# Shaping a nanobody against a DinB family protein

The target was a DinB family protein from Dinghuibacter. The site was a mostly helical surface, with hydrophobic and glycine-rich patches set among charged side chains.

Target sequence: MNNLINDIRDTAAALQEALSAFDPESFNVVPYAGSWTAGQVTDHLVKAGGVTRILHGRTVPTQRRPDEKVEMLRHIFLDFNAKMKAPDFIVPGDGPFVFSEQIATLTDIWGGIAESSRTLDPTLTCADMELPVFGLLTRLEWISFYMVHTQRHIHQLHRIQTALRRRAVHS

Starting nanobody (VHH): DVQLQESGGGLVQAGGSLRLSCAASGSISDINLMGWWRQAPGKEREFVARIVYPSHKRLADSVKGRFTISIDSAENTLALQMNRLKPEDTAVYYCFAHSLNRYWGQGTQVTVSS

A model of the two together, with the target as the first chain:
Amino acid sequence: MNNLINDIRDTAAALQEALSAFDPESFNVVPYAGSWTAGQVTDHLVKAGGVTRILHGRTVPTQRRPDEKVEMLRHIFLDFNAKMKAPDFIVPGDGPFVFSEQIATLTDIWGGIAESSRTLDPTLTCADMELPVFGLLTRLEWISFYMVHTQRHIHQLHRIQTALRRRAVHS
Amino acid sequence: DVQLQESGGGLVQAGGSLRLSCAASGSISDINLMGWWRQAPGKEREFVARIVYPSHKRLADSVKGRFTISIDSAENTLALQMNRLKPEDTAVYYCFAHSLNRYWGQGTQVTVSS
């Protein structure tokens, strides 16, 4: 429980640090063919922030360890050497995106998640939605999903930033 | 698809109050963010307030202590209570919602006379 609140804070901070490597122009530059821009990554994360709706939906008692699925979520999403294996079906818009607005919006989404983690029983099962492959998740497991999903995209942001730096050196 | 309809704008004396409402309809179960932006004559559109469903709020520094944002989750109706209005609050106020897409209302005029 204490680890969840600290992990939420740390993930939000790591996202903000990764985004600080960009500016309004570089935020919307395609780093290489087939890639999202940093702006598109943030739009994807904002769309995935709909987890706050799921946390506040219908719940039922949990008939298993409330954190049972956390290790598998971490295994799948934090294997950065693997290609995209988990369902990632929230396609971002085309942009361009306003840099300061995306940062502020993500800050507020993470603020909402932190508030929910302090006020809601994390052990209850969210009954309104299944995560594909994983089934029904507890509140704790939905929050863990958003954290590991965000951590995977932080890694992607680092790769985007590196690619943009290489373009600037060779131009 | 989400449709947003603002209401409650108008003319008010400085120091007065107004309450803006924004009704959301359509595919509203997915909305996780709602808020208000405003655009004053000759200025760029600026952030006023936002809620992350159901209650996590942010207000712009210029309106803190004077404005209150709230949402009726049963009806998905967003409200902005504006107290101690100043001439500088004169603007068109736009309702905003975010789900899988971004949606804007058409705006409602607020005019604060000195």

Residues are numbered sequentially along each chain, not by an antibody scheme. All structures and outcomes here were computed, and none was measured in an assay. Each round was built on, and compared with, the best design so far.

## CDR1 and the flank of CDR2

Round 1 made Asn32Thr in CDR1, where asparagine lay against target Gly50 and hydrogen-bonded to the backbone of Gly49. Predicted affinity decreased. Threonine kept the packing but lost the hydrogen bond, probably because its shorter side chain could not reach.

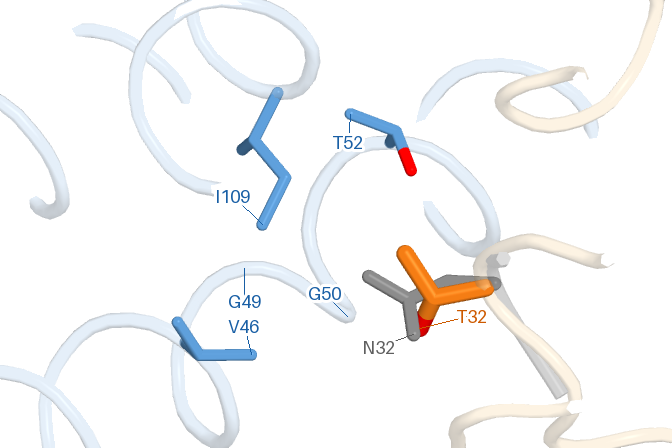
Asn32Thr near target Gly49 and Gly50, with the old side chain gray, the new one orange and target residues blue. Here and below, any dashes link polar atoms that lie close in one sampled model; the text follows the consensus of the predictions, so the two can differ.

In round 2, Arg58Ser replaced a CDR2 arginine that formed a salt bridge with target Asp108. The substitution was predicted to be neutral and was not kept. Serine hydrogen-bonded to the same aspartate, and binder Tyr53 gained a backbone hydrogen bond to target Thr52, which together may have compensated.

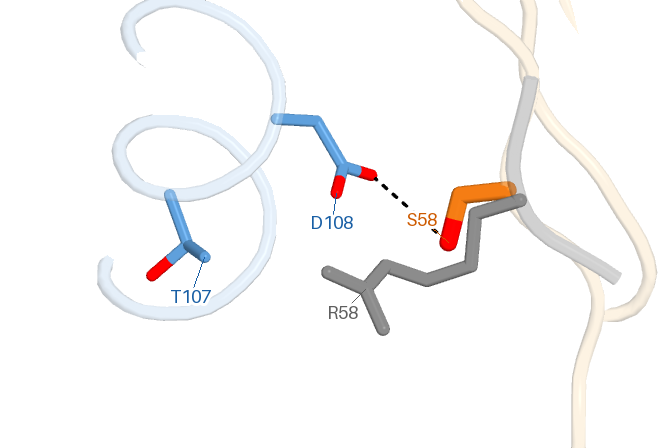
Arg58Ser beside target Thr107 and Asp108.

Round 3 tested Leu33Asp at a CDR1 leucine resting on target Ile109. The modelled interaction got weaker. Aspartate only grazed target Thr105, and binder Val52 also lost contact with Ile109. A new salt bridge from binder Arg45 to target Glu101 apparently could not repay the lost hydrophobic packing.

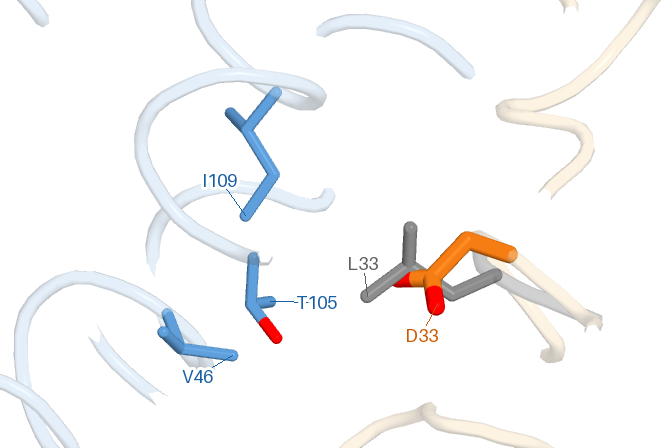
Leu33Asp with target Val46, Thr105 and Ile109.

## The CDR2 loop

Binder Val52 nestled among target Thr52, Asp108 and Ile109, and round 4 changed it with Val52Ile. Predicted affinity fell sharply. The variant had no reliable bound pose, so it is only an inference that the extra carbon fitted poorly.

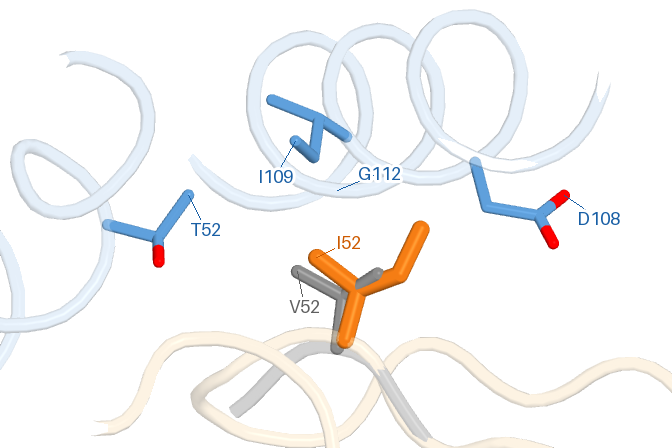
Val52Ile, laid onto the earlier design's pose, among target Thr52, Asp108 and Ile109.

Round 5 tried Val52Leu against the same three target residues. This too was predicted to weaken binding greatly, and the complex could not be modelled with confidence. Hydrophobicity alone was evidently insufficient, suggesting that valine's shape mattered.

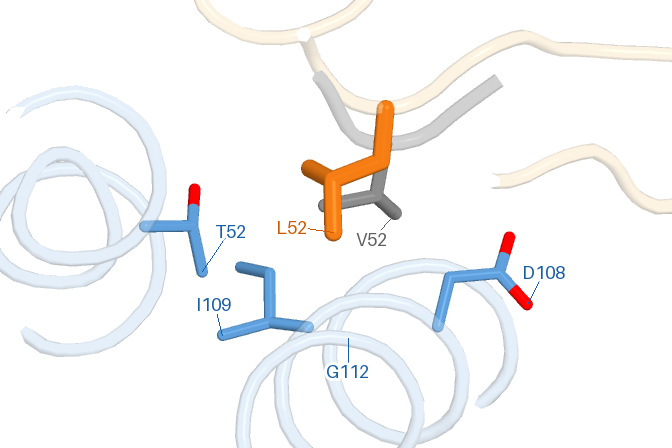
Val52Leu among target Thr52, Asp108 and Ile109.

In round 6, Tyr53Asp removed a binder ring lying against target Arg53 and His56. The change was predicted to be strongly deleterious, and no dependable pose emerged. Aspartate could in principle pair with arginine, but it probably could not replace the broad face of an aromatic ring.

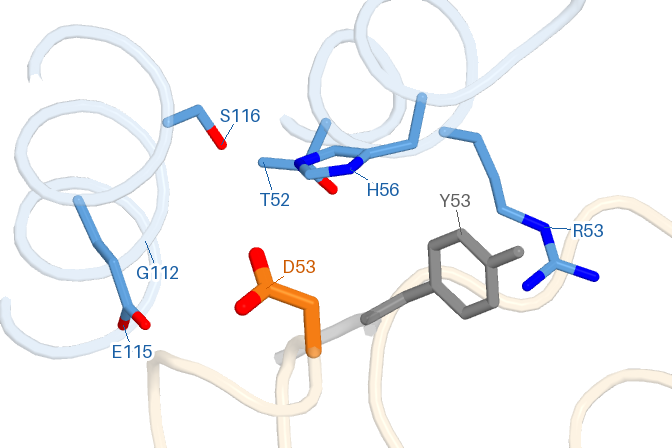
Tyr53Asp, laid onto the earlier design's pose, near target Arg53 and His56.

Round 7 made His56Glu in the binder, whose histidine covered target Asp108, Gly111 and Gly112 and hydrogen-bonded to Glu115. The modelled interaction became much weaker, leaving the binding position uncertain. A carboxylate between two acidic target residues would likely be repelled.

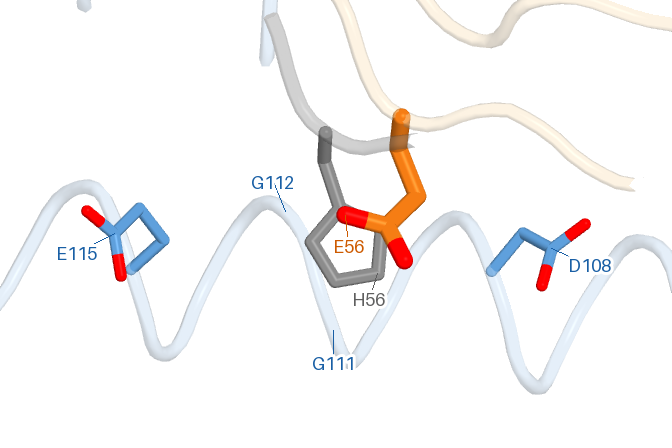
Binder His56Glu with target Asp108, Gly111, Gly112 and Glu115.

Pro54Asn, in round 8, replaced a CDR2 proline that touched target His56. Predicted affinity dropped steeply, again without a trustworthy pose. Proline restricts the backbone, so it may have held the loop in shape as well as supplying a contact.

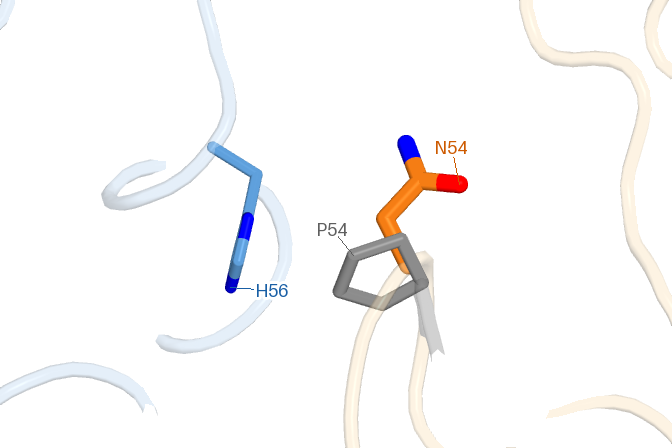
Pro54Asn beside target His56.

## CDR3 and the edge of the site

Round 9 made Arg102Lys in CDR3. The arginine had formed a salt bridge with target Asp43, lain against Phe97 and hydrogen-bonded to Gln102. The substitution was predicted to strengthen binding and was carried forward. Lysine merely brushed target Gln102, while binder Asn32 gained a hydrogen bond to target Thr52. The nanobody may have settled more favorably, but the contacts do not fully explain the gain.

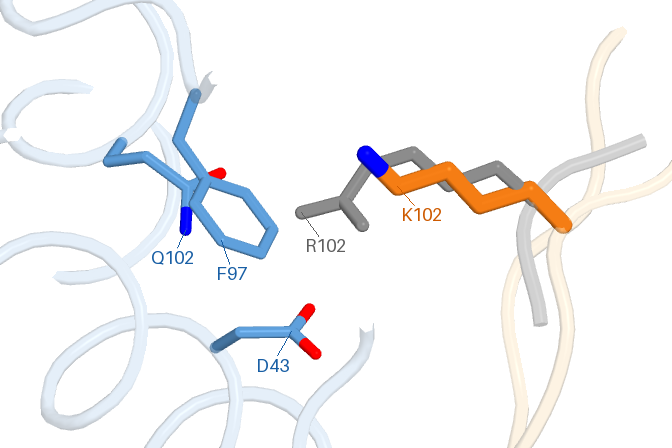
Arg102Lys near target Asp43, Phe97 and Gln102.

## Contacts along the helices

Round 10 tested Leu33Ile, on the Lys102 design, at the binder's contact with target Ile109. Predicted affinity was essentially unchanged, and leucine stayed. Isoleucine preserved the contact, suggesting that either hydrophobic isomer suited this spot.

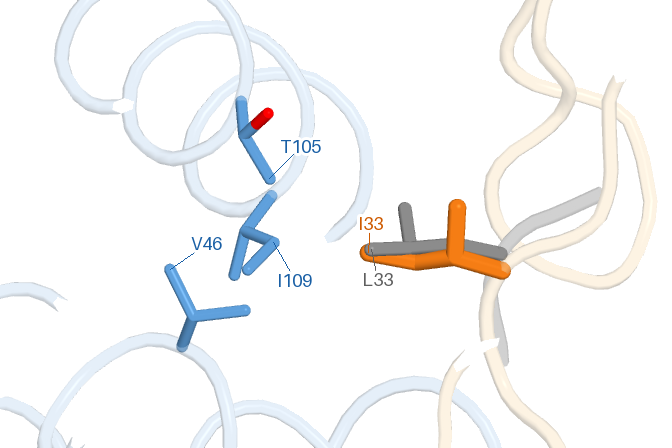
Leu33Ile with target Val46, Thr105 and Ile109.

In round 11, Arg58Glu reversed the charge of a binder residue paired with target Asp108. This was predicted to weaken binding severely, and no credible pose was found. Since serine had been tolerated, repulsion between carboxylates was a likelier cause than the missing salt bridge.

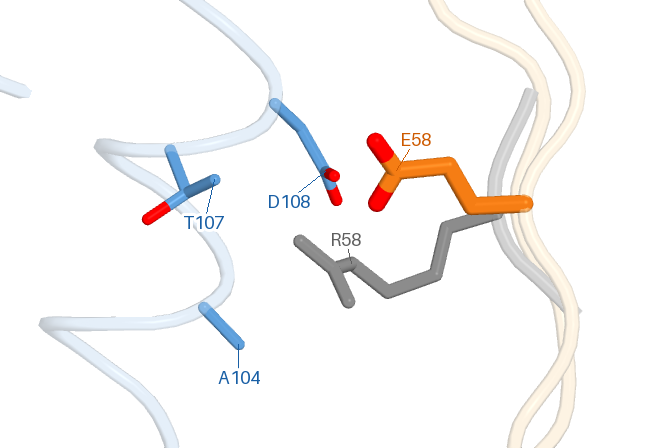
Arg58Glu near target Ala104, Thr107 and Asp108.

Round 12 made Ile31Leu in CDR1, where isoleucine formed a backbone hydrogen bond with target Arg53. The modelled interaction got far weaker. Leucine lost that bond and scarcely reached the arginine. Isoleucine, which branches closer to the backbone, may have held the loop in the required conformation.

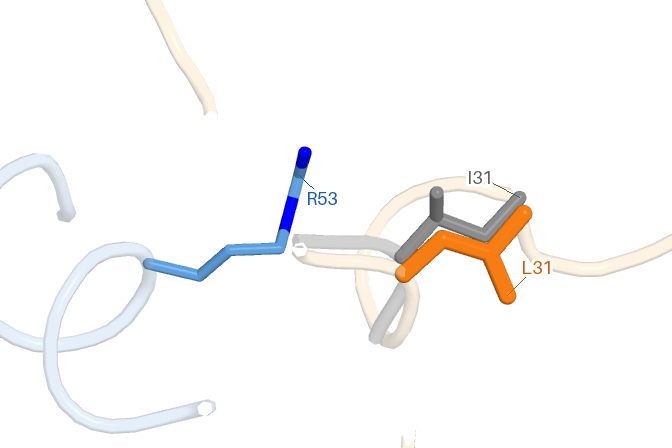
Ile31Leu beside target Arg53.

## The loops around target Lys47

Ser99Gly, in round 13, removed a CDR3 side chain that made only glancing contact with target Lys47. Predicted affinity increased, and the variant with Gly99 and Lys102 became the best design so far. Glycine was just as marginal a contact, so the benefit may have come from relieved crowding or greater backbone freedom.

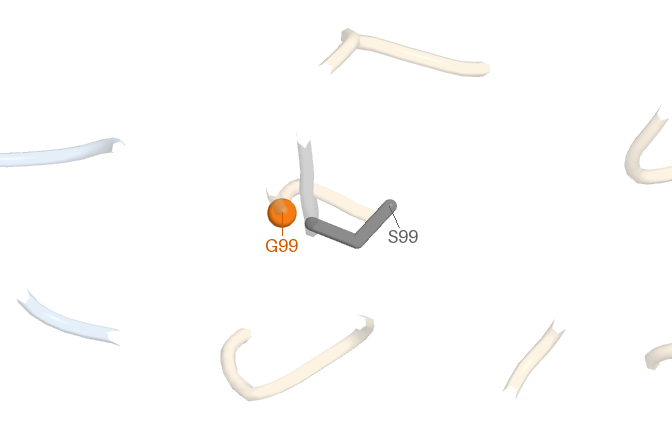
Close-up of Ser99Gly, with no target residue near enough to be drawn.

Round 14 tried Asn32Arg. By then the binder's asparagine touched target Gly50 and hydrogen-bonded to both Thr52 and the Gly49 backbone. The change was predicted to be highly deleterious. Arginine still touched Gly50 but traded those bonds for one to the backbone of target Lys47, and binder Ser29, Val52 and Tyr53 each lost a contact. Asparagine seemed to have the length this position needed.

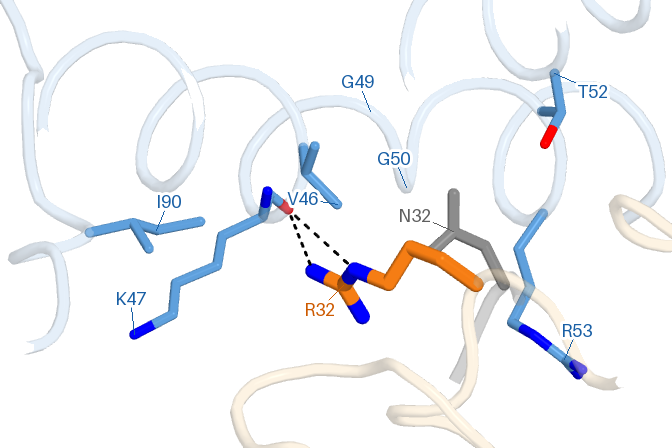
Asn32Arg with target Lys47, Gly49, Gly50 and Thr52.

In round 15, Gly99Leu added bulk where the binder only skimmed target Lys47. Predicted affinity decreased greatly. Leucine added no real contact, and target Arg53 lost its hydrogen bond to binder Ile31 while gaining a salt bridge with binder Asp30. A large side chain here probably disturbed the neighboring loop.

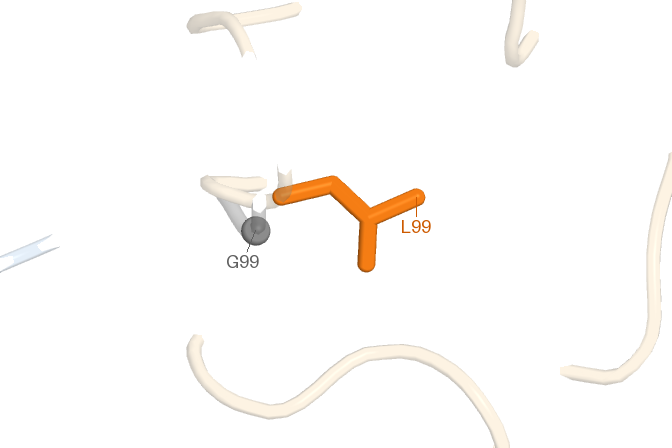
Close-up of Gly99Leu, with no target residue near enough to be drawn.

## The surface around target Ile109 and Val46

Round 16 made Leu33Lys at the binder leucine resting on target Ile109. The modelled interaction weakened drastically, and the pose was unresolved. As with aspartate, placing a charge against a hydrophobic patch was the likely cost.

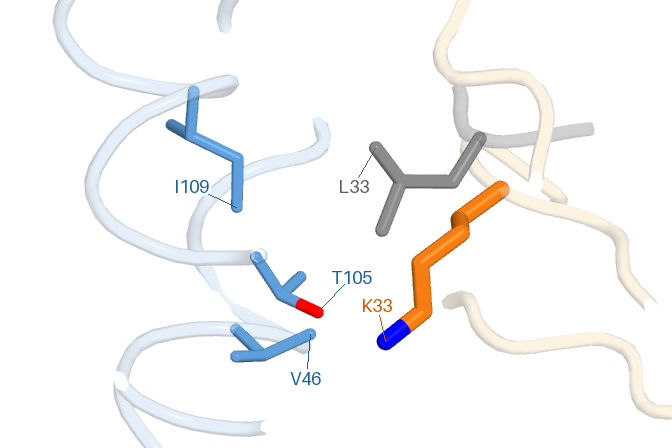
Leu33Lys with target Val46, Thr105 and Ile109.

Val52Tyr, in round 17, put a ring where the binder's valine met target Thr52, Asp108 and Ile109. It was predicted to weaken binding, though less than isoleucine or leucine had in the starting design. Tyrosine reached target Gly112 and hydrogen-bonded to the Gly49 backbone, but binder Asn32 lost both its hydrogen bonds and Ser29 lost one. Size alone therefore did not explain this position, and tyrosine's new contacts may have partly offset the disruption.

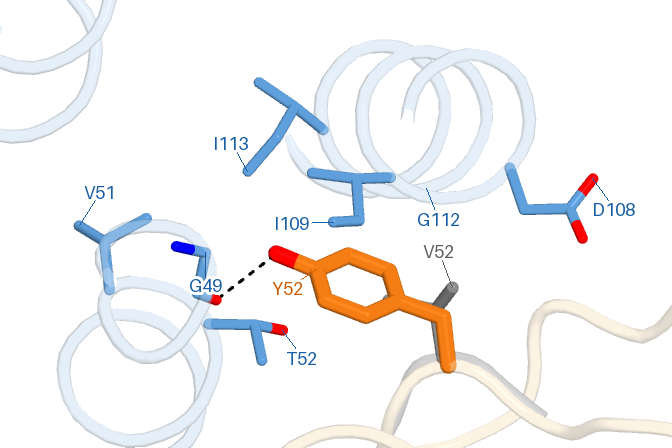
Val52Tyr among target Gly49, Thr52, Ile109 and Gly112.

Round 18 tested His98Trp at a CDR3 histidine lying on target Val46. A large decrease in affinity was predicted. Tryptophan kept that contact and added target Thr105, but binder Ser29 lost its bond to target Arg53, and binder Tyr53 parted from target His56. The larger ring may have shifted the whole nanobody.

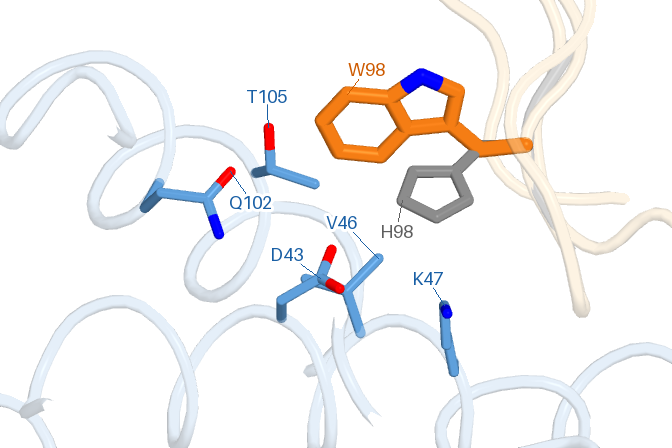
His98Trp near target Val46 and Thr105.

## The resulting interface

The best design overall carried Ser99Gly/Arg102Lys. It had a confidently modelled interface and was predicted to bind far more strongly than the starting nanobody.

Final sequence: DVQLQESGGGLVQAGGSLRLSCAASGSISDINLMGWWRQAPGKEREFVARIVYPSHKRLADSVKGRFTISIDSAENTLALQMNRLKPEDTAVYYCFAHGLNKYWGQGTQVTVSS

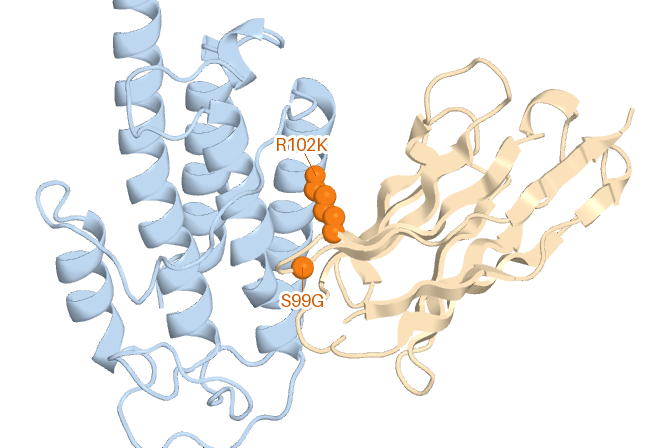
The final complex, with the target pale blue, the binder pale orange and the side chains that differ from the start as orange spheres.

## What the target wants from a binder

The predictions favored an interface carried largely by CDR1 and CDR2. Target Ile109 was best met by leucine or isoleucine at binder position 33 and by valine at 52. They also favored binder Asn32 for hydrogen bonds to target Gly49 and Thr52, and Ile31 for its backbone bond to target Arg53. Binder Tyr53 and Pro54 supplied rings against target His56.

The acidic stretch at target Asp108 and Glu115 suited hydrogen-bond donors, namely histidine at binder position 56 and arginine or serine at 58. In CDR3, the predictions preferred histidine at 98, glycine at 99 and lysine at 102.

They disfavored acidic residues at binder positions 53, 56 and 58, either charge at 33, and added bulk at 32, 52, 98 and 99. Extra contacts did not reliably raise predicted affinity, and both retained substitutions made a side chain smaller.